The starting design was a 64-residue minibinder of two helices, set against a largely helical face of a YbgA family protein from Clostridium.

Starting design: SEEDLYYLYDAFSDAILAEKLESYAKEEASGGEESEEEEEEIEALYELSEIGYRIFQYLLRALQ

Target: MTIKEDRKNIDILWSKYKYVVMERSYKEYKEISKNIGLNNYTYKEFNEKLNKVIKEAPMKSQVINTVHHIWGYFKKVATEEEKTCLFEMIKEFEENRKDLTEIKKLLKEYAIKYESKYLLHSYYFDYN

Backbone model:
Amino acid sequence: MTIKEDRKNIDILWSKYKYVVMERSYKEYKEISKNIGLNNYTYKEFNEKLNKVIKEAPMKSQVINTVHHIWGYFKKVATEEEKTCLFEMIKEFEENRKDLTEIKKLLKEYAIKYESKYLLHSYYFDYN
Amino acid sequence: SEEDLYYLYDAFSDAILAEKLESYAKEEASGGEESEEEEEEIEALYELSEIGYRIFQYLLRALQ
Repeated sequence: MTIKEDRKNIDILWSKYKYVVMERSYKEYKEISKNIGLNNYTYKEFNEKLNKVIKEAPMKSQVINTVHHIWGYFKKVATEEEKTCLFEMIKEFEENRKDLTEIKKLLKEYAIKYESKYLLHSYYFDYN
Repeated sequence: SEEDLYYLYDAFSDAILAEKLESYAKEEASGGEESEEEEEEIEALYELSEIGYRIFQYLLRALQ
């Protein structure tokens, strides 16, 4: 695999998994993002690192941080009702009255409504 | 603030990634005729990504 093909394959795979990584570890998200930005990975190194992280379970604080990052895509276009709906659901999740899958379903509905091809390309919405 | 810098860098890196993905899609659709221009565009994005991260690190250190 050429250096150019490695970078392409890393970018494609990262675009699919970046929010899966983020909801598990913002620390690992930052480290991987750094190394991609500096072009410091072979595909093999990236894939090994990615697979280690995505085997871990989501962590509550990391999940909430990730939802806020994704909300940033809708912030300028969403209605006040949509904002309230999401942030009430985040509170319910914090209080163990809602599951992560319910939040991901709502965020996917917003991504579809607002035609975010970038977000819809991600495995985040269907990954547990 | 430090938190604001992380959000800006995340937004920056997402924008660069989205542009790279668009370039990759064009490359596959073209079959090669625009590959030199696409290569120059993608190389510029790789360079911008590295410069952007180094600026971000500099700004983080300046805040700490």

The first helix supplied most of the interface. Its Asp10 and Asp14 engaged a tyrosine-rich patch that included target Lys18 and His69, while its Leu17 and Leu21 rested against target Ser15 and Tyr118. Farther along, binder Lys20, Tyr24, Glu27 and Glu28 met the charged surface around target Lys8 and Asp11. The second helix reached target Arg7, Lys34 and Leu38. Every structure and effect described here was computed, not measured.

## Mutant 1

The predicted binding outlook for S13Y/D14L/Y53D was strongly negative. Binder Asp14 had formed a salt bridge with target Lys18 and hydrogen bonds with Tyr19, Tyr73 and Tyr118; leucine kept only the packing against Tyr118. Stranding these polar groups probably outweighed the new contacts of binder Tyr13 and Asp53 with target Gly37 and Lys34.

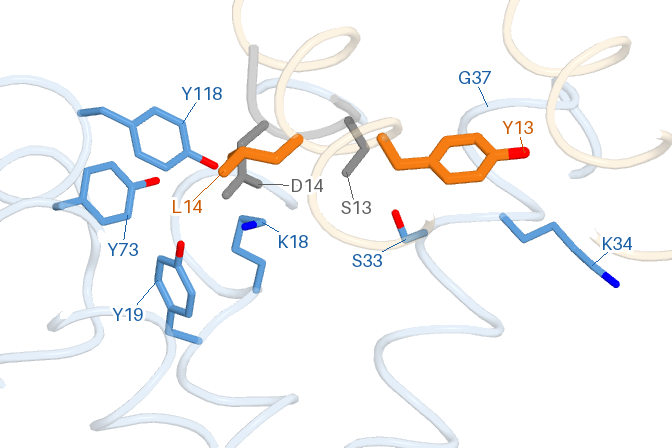
D14L and S13Y near target Lys18, Tyr19, Gly37 and Tyr118, with old side chains gray, new ones orange and target residues blue. Here and below, any dashes link polar atoms that lie close in one sampled model; a bond that most other predictions lack is treated as absent in the text.

## Mutant 2

As far as binding went, D10N/K20H was predicted to be highly detrimental. Binder Asn10 kept hydrogen bonds to target Tyr29 and His69 but lost the one to Tyr26, and binder His20 gave up the salt bridge to target Asp11. Either loss of charge from the first helix could have been responsible.

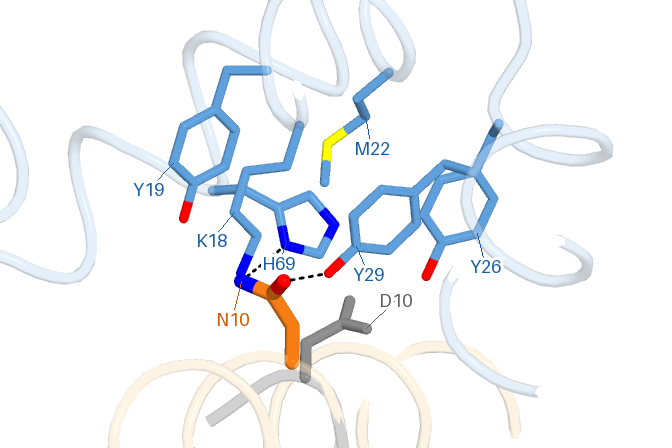
D10N beside target Tyr26, Tyr29 and His69.

## Mutant 3

When the binder took on E34M/I51E, the result was an improvement in predicted binding, and this mutant became the incumbent. Neither position 34, in the loop, nor 51, in the second helix, held a steady contact with the target before or after. The contacts did not explain the gain.

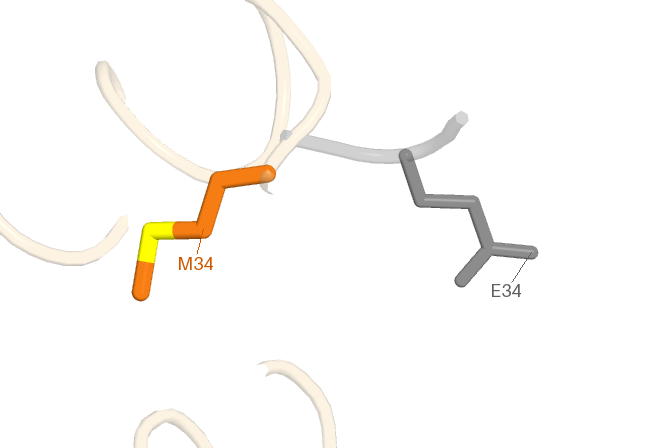
E34M, with the old binder laid onto the new pose and no target residue close enough to draw.

## Mutant 4

The binder bearing S23I/S49Q was predicted to hold the target better than the incumbent, and replaced it. In the second helix, Ser49 had only grazed target Gly37; the longer glutamine lay against it and hydrogen-bonded to the backbone of target Ile36. Binder Tyr46 also took over from Tyr24 in engaging target Asp11. Position 23 stayed out of contact, though an indirect contribution remained possible.

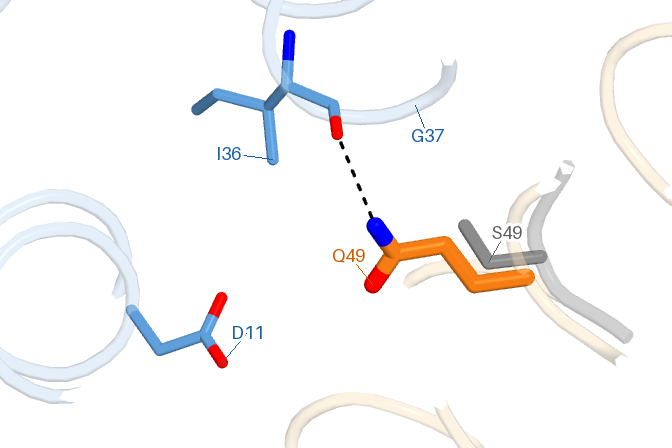
S49Q beside target Asp11, Ile36 and Gly37.

## Mutant 5

Taken as a pair, Y6F/D10G appeared to disfavor modelled binding. Binder Phe6 leaned on target Lys30 as the tyrosine had. Binder Asp10, which in this incumbent paired with target Lys18 and hydrogen-bonded to Tyr19 and Tyr29, gave way to a glycine with no lasting contact. That was the likelier cause, especially as glycine also tends to loosen helices.

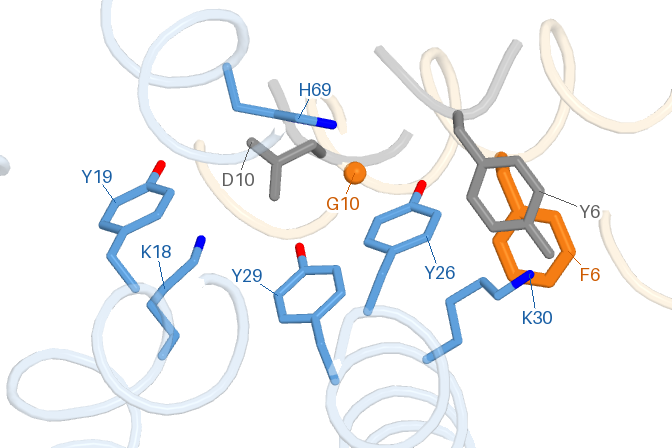
D10G and Y6F near target Lys18, Tyr19, Tyr29 and Lys30.

## Mutant 6

With D10M/D14Y/E27Q, binding was expected to fall far below the incumbent's. Binder Met10 settled against target Tyr29 and His69, and binder Tyr14 against target Tyr73 and Tyr118, but the aspartates' hydrogen bonds and salt bridges were gone. At binder position 27, a salt bridge to target Lys8 became a hydrogen bond. Added bulk seemed a poor substitute for complementary charge.

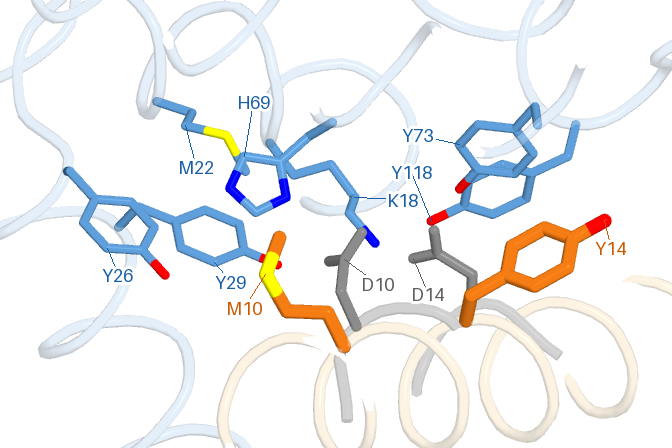
D14Y and D10M among target Lys18, Tyr29, His69, Tyr73 and Tyr118.

## Mutant 7

For L21N/E50G, the computed binding outlook was sharply negative. Binder Leu21 had packed against target Ile12, whereas asparagine hydrogen-bonded to target Ser15, probably a poor trade for a nonpolar contact. Binder position 50 had little contact to lose, but glycine may have unsettled the second helix, where neighboring Gln49 lost its bond to target Ile36.

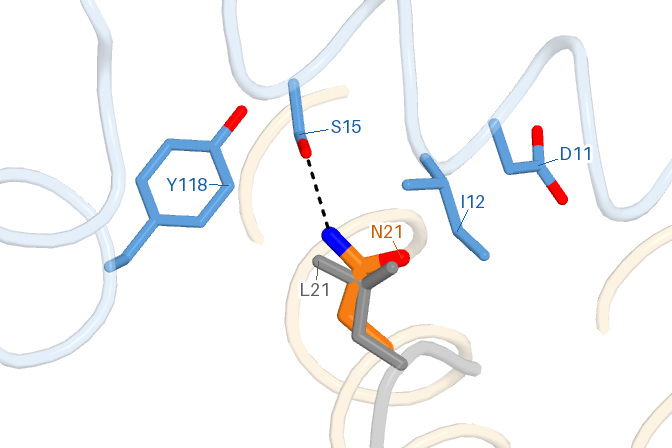
L21N beside target Ile12, Ser15 and Tyr118.

## Mutant 8

In terms of predicted binding, Y46D/Q49E was detrimental. Both new acids on the second helix formed salt bridges with target Arg7, but binder Glu43 lost its own. The tyrosine's packing and hydrogen bond with target Asp11 disappeared, as did the glutamine's bond to target Ile36. Binder Asp46 also sat close to target Asp11, where repulsion may have added to the cost.

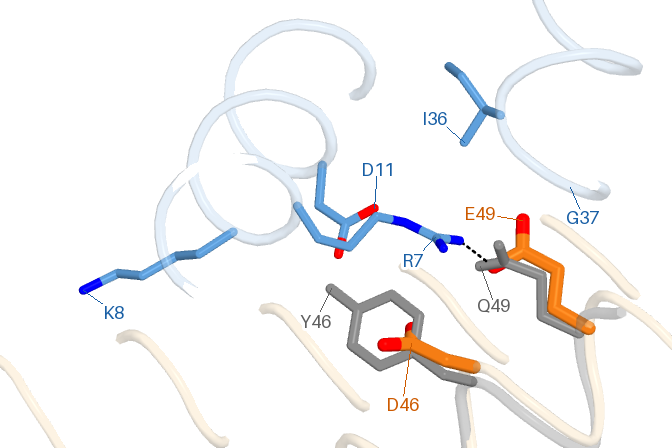
Y46D and Q49E near target Arg7, Asp11, Ile36 and Gly37.

## Mutant 9

Giving the binder L8A/E19A/K20R/Y24W improved its predicted binding, and all four mutations were carried forward. Binder Tyr24 had rested only on target Lys8; the broader tryptophan spread across target Lys4, Arg7, Lys8 and Asp11, hydrogen-bonding to the last. Binder Arg20 preserved the salt bridge to that aspartate, and the alanines lay outside the interface. An indole suits the long aliphatic stems of basic residues, making it a plausible but unisolated source of the gain.

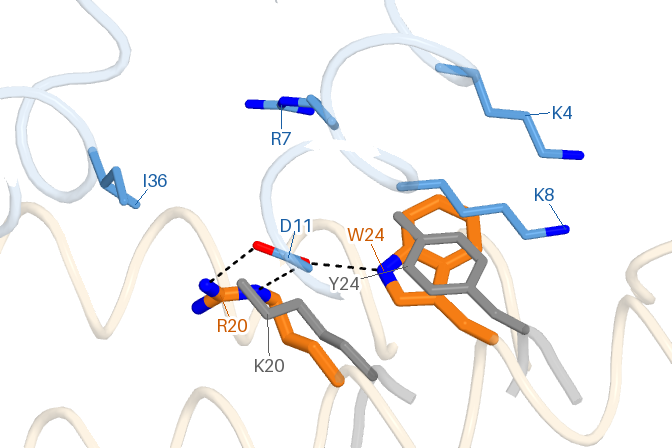
Y24W and K20R near target Lys4, Arg7, Lys8 and Asp11.

## Mutant 10

The binder carrying S13A/Q57E/A62K was predicted to grip the target better, and became the incumbent. Binder Ala13 shed a glancing contact with target Ser33, binder Glu57 just reached target Lys34, and position 62 remained clear. Elsewhere, binder Glu39 gained a salt bridge to target Lys4, and binder Glu50 came against target Leu38. The benefit may have been indirect, since the mutated residues' own contacts explained little.

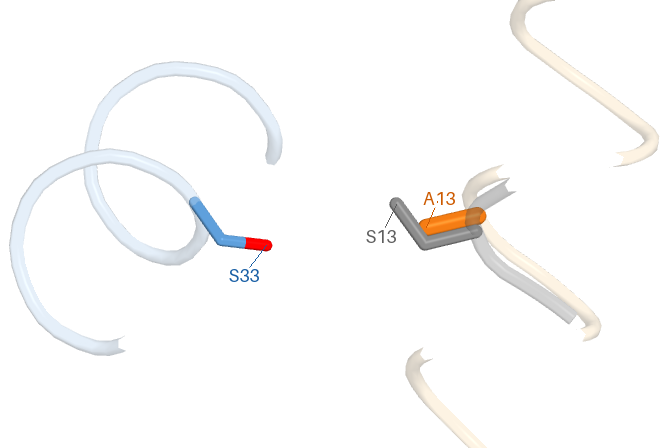
S13A beside target Ser33.

## Mutant 11

Once L17E/E43D was introduced, binding was expected to drop steeply. In the middle of the first helix, Leu17 had nestled against target Asp11, Ser15 and Tyr118. Glutamate instead hydrogen-bonded to target Trp14 and Tyr118 and paired with Lys18, perhaps too little to repay lost packing and the burial of a charge. Binder Asp43 retained the salt bridge to target Arg7.

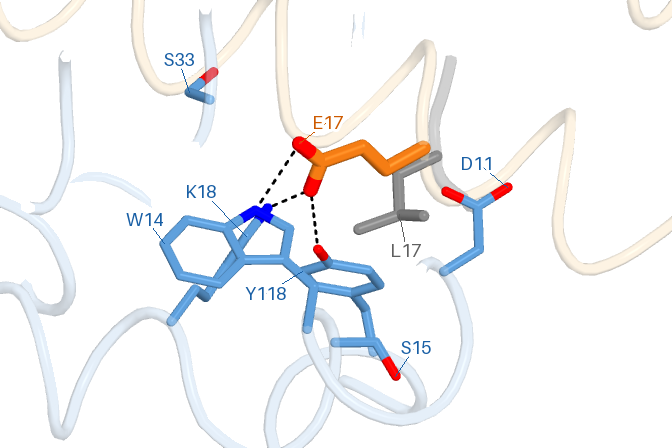
L17E among target Trp14, Ser15, Lys18 and Tyr118.

## Mutant 12

The modelled binding outlook for L17F/E39D/R54E was very poor. Binder Phe17 kept leucine's partners and added target Trp14, yet binder Asp14 lost its bond to target Tyr73 and binder Leu21 left target Ile12, as though the larger ring had displaced its neighbors. Binder Asp39 still paired with target Lys4, but Glu54 lost the arginine's contact with target Leu38, another possible cost.

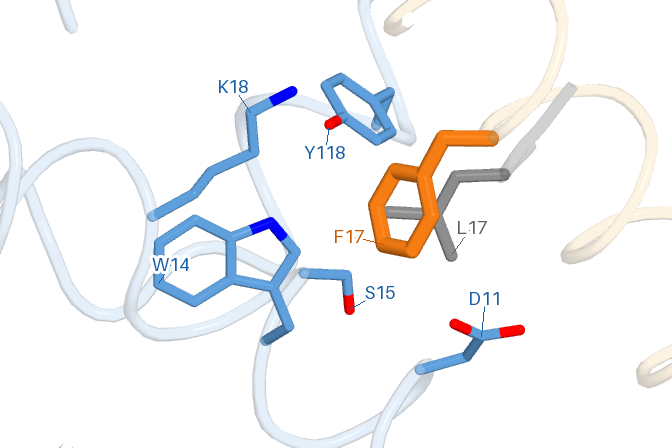
L17F among target Asp11, Trp14, Ser15 and Tyr118.

## Mutant 13

Where binding was concerned, D10K/Y46H was predicted to be severely detrimental. The mutant could not be placed reliably on the target, so its contacts were unknown. Binder Asp10 had hydrogen-bonded to target Tyr26 and His69, and binder Tyr46 to target Asp11. The charge reversal and the smaller ring may have disturbed both helices' footing.

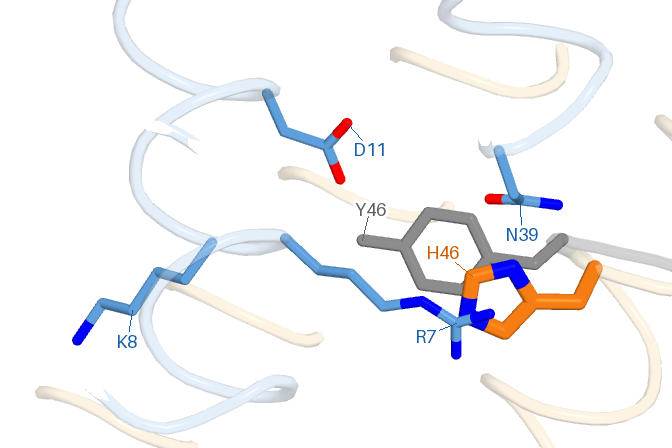
Y46H, laid onto the earlier design's pose, near target Arg7, Lys8, Asp11 and Asn39.

## Mutant 14

On taking up Y6D/L17K, the binder suffered a large loss of predicted binding. No trustworthy arrangement of the complex emerged. Binder Tyr6 had lain against target Lys30, and binder Leu17 against target Asp11, Ser15 and Tyr118. Both packing residues became charged, and lysine may have been unwelcome near target Lys18.

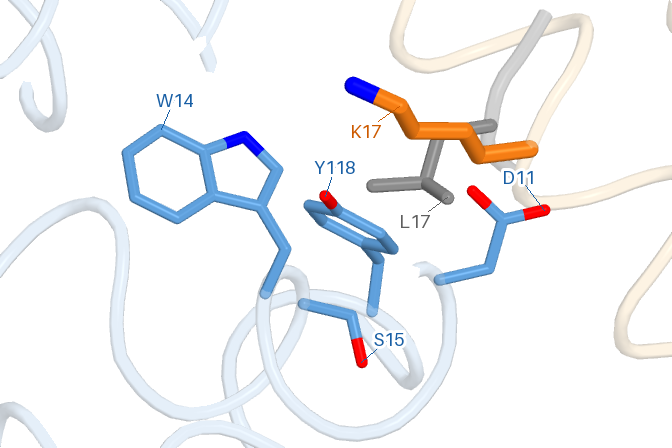
L17K with target Asp11, Trp14, Ser15 and Tyr118.

## Mutant 15

The binder with R20A/E39I/R54K was predicted to adhere far worse than the incumbent. Its positions 20 and 39 lost their salt bridges to target Asp11 and Lys4, respectively, and its Lys54 scarcely reached target Leu38. Binder Trp24 also lost packing against target Arg7 and Asp11, suggesting that the surrounding ion pairs had helped seat the ring.

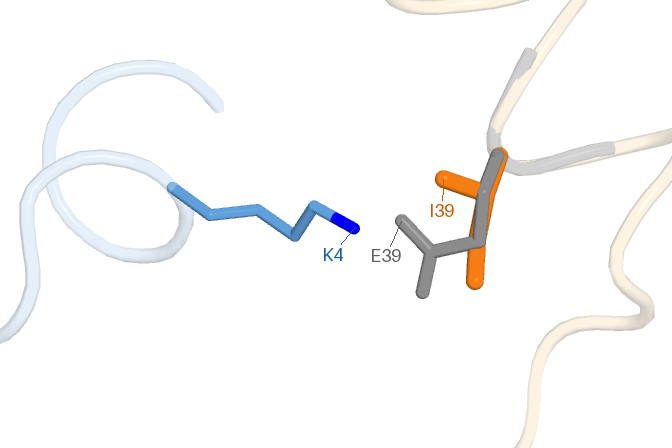
E39I beside target Lys4.

## Mutant 16

Taken together, W24F/E27A/Y46D appeared to weigh heavily against computed binding. Binder Phe24 covered only target Lys8 and Asp11 and offered no hydrogen bond, while binder Ala27 forfeited salt bridges to target Lys4 and Lys8. Binder Asp46 again paired with target Arg7 as binder Glu43 let go. With so much of one patch altered, no single cause could be separated.

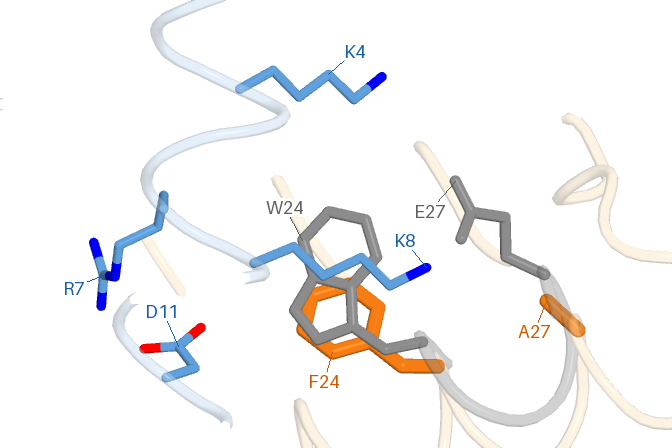
W24F and E27A near target Lys4, Arg7, Lys8 and Asp11.

## Mutant 17

With Q49S/K62A, binding was expected to stay about level with the incumbent, which was retained. Both mutations restored starting residues. Binder Ser49 hydrogen-bonded to the backbone of target Gly37, where glutamine had packed, and position 62 remained out of contact. Neither Gln49 nor Lys62 seemed essential to this binder, although each had arrived in an improved mutant.

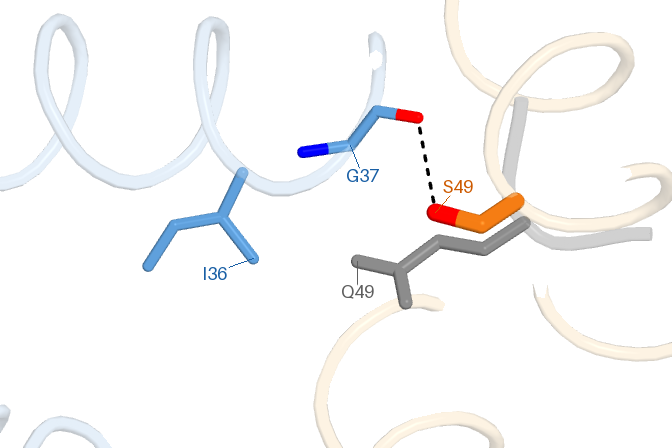
Q49S beside target Ile36 and Gly37.

## Mutant 18

D14I/Y46Q had a deeply unfavorable predicted binding outlook. Like leucine before it, binder Ile14 touched target Tyr118 but could not bond with target Lys18, Tyr19 or Tyr73. Binder Gln46 exchanged the tyrosine's hold on target Asp11 for hydrogen bonds to target Arg7 and the Gly37 backbone. The result again pointed to a need for aspartate at 14, though losing the ring may also have mattered.

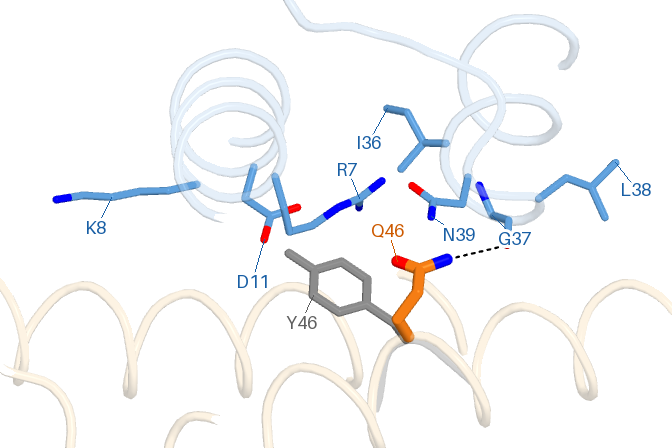
Y46Q near target Arg7, Asp11, Gly37 and Asn39.

## Mutant 19

For binding the target, W24Y/E28D/E50S was computed to be detrimental. Binder Tyr24 kept a hydrogen bond to target Asp11 but no longer covered target Lys4 and Arg7. Binder Asp28 maintained the salt bridge to target Lys8, while binder Ser50 only brushed target Leu38. Reduced packing at positions 24 and 50 was a reasonable explanation.

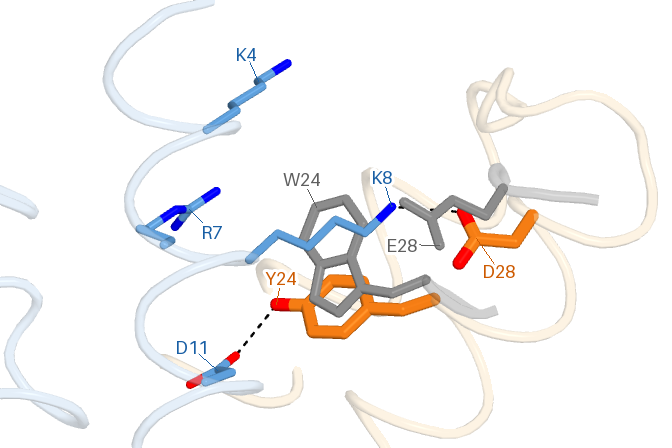
W24Y and E28D near target Lys4, Arg7, Lys8 and Asp11.

## The final design

The best design overall was mutant 10: SEEDLYYAYDAFADAILAARLEIWAKEEASGGEMSEEEEEEIEALYELQEEGYRIFEYLLRKLQ

It combined E34M/I51E, S23I/S49Q, L8A/E19A/K20R/Y24W and S13A/Q57E/A62K. Its predicted binding was far better than that of the starting design, and its interface was modelled with confidence.

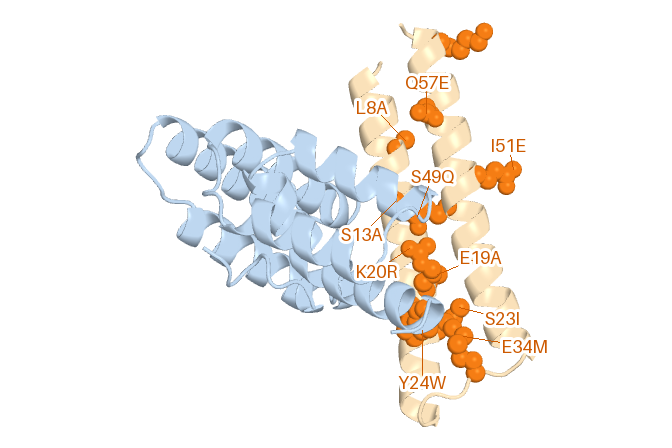
The whole final complex, with the target pale blue, the binder pale orange and side chains that differ from the start as orange spheres.

## What the target wanted

The predictions favored a first helix that matched successive patches of the target, although mutations always came in groups and individual roles were inferred. Binder Asp10 and Asp14 supplied short acids for target Lys18, His69 and the surrounding tyrosines. Binder Leu17 and Leu21 offered moderate nonpolar bulk against target Ile12, Ser15 and Tyr118. Binder Trp24 laid a broad, hydrogen-bonding ring across target Lys4, Arg7, Lys8 and Asp11.

Around that ring, the favored binders had a basic residue at 20 and a tyrosine at 46 for target Asp11, with acids at 27, 28, 39 and 43 for the neighboring positive charges. Their Tyr6, Tyr7, Glu50, Tyr53 and Arg54 added packing at the edges.

The predictions disfavored mutants that replaced either aspartate, put a charge or a large ring at 17, made 21 polar, shrank the aromatics at 24 or 46, removed flanking salt bridges or introduced glycine into a helix. A new salt bridge or hydrogen bond was no assurance of better predicted binding when it came at the expense of existing packing.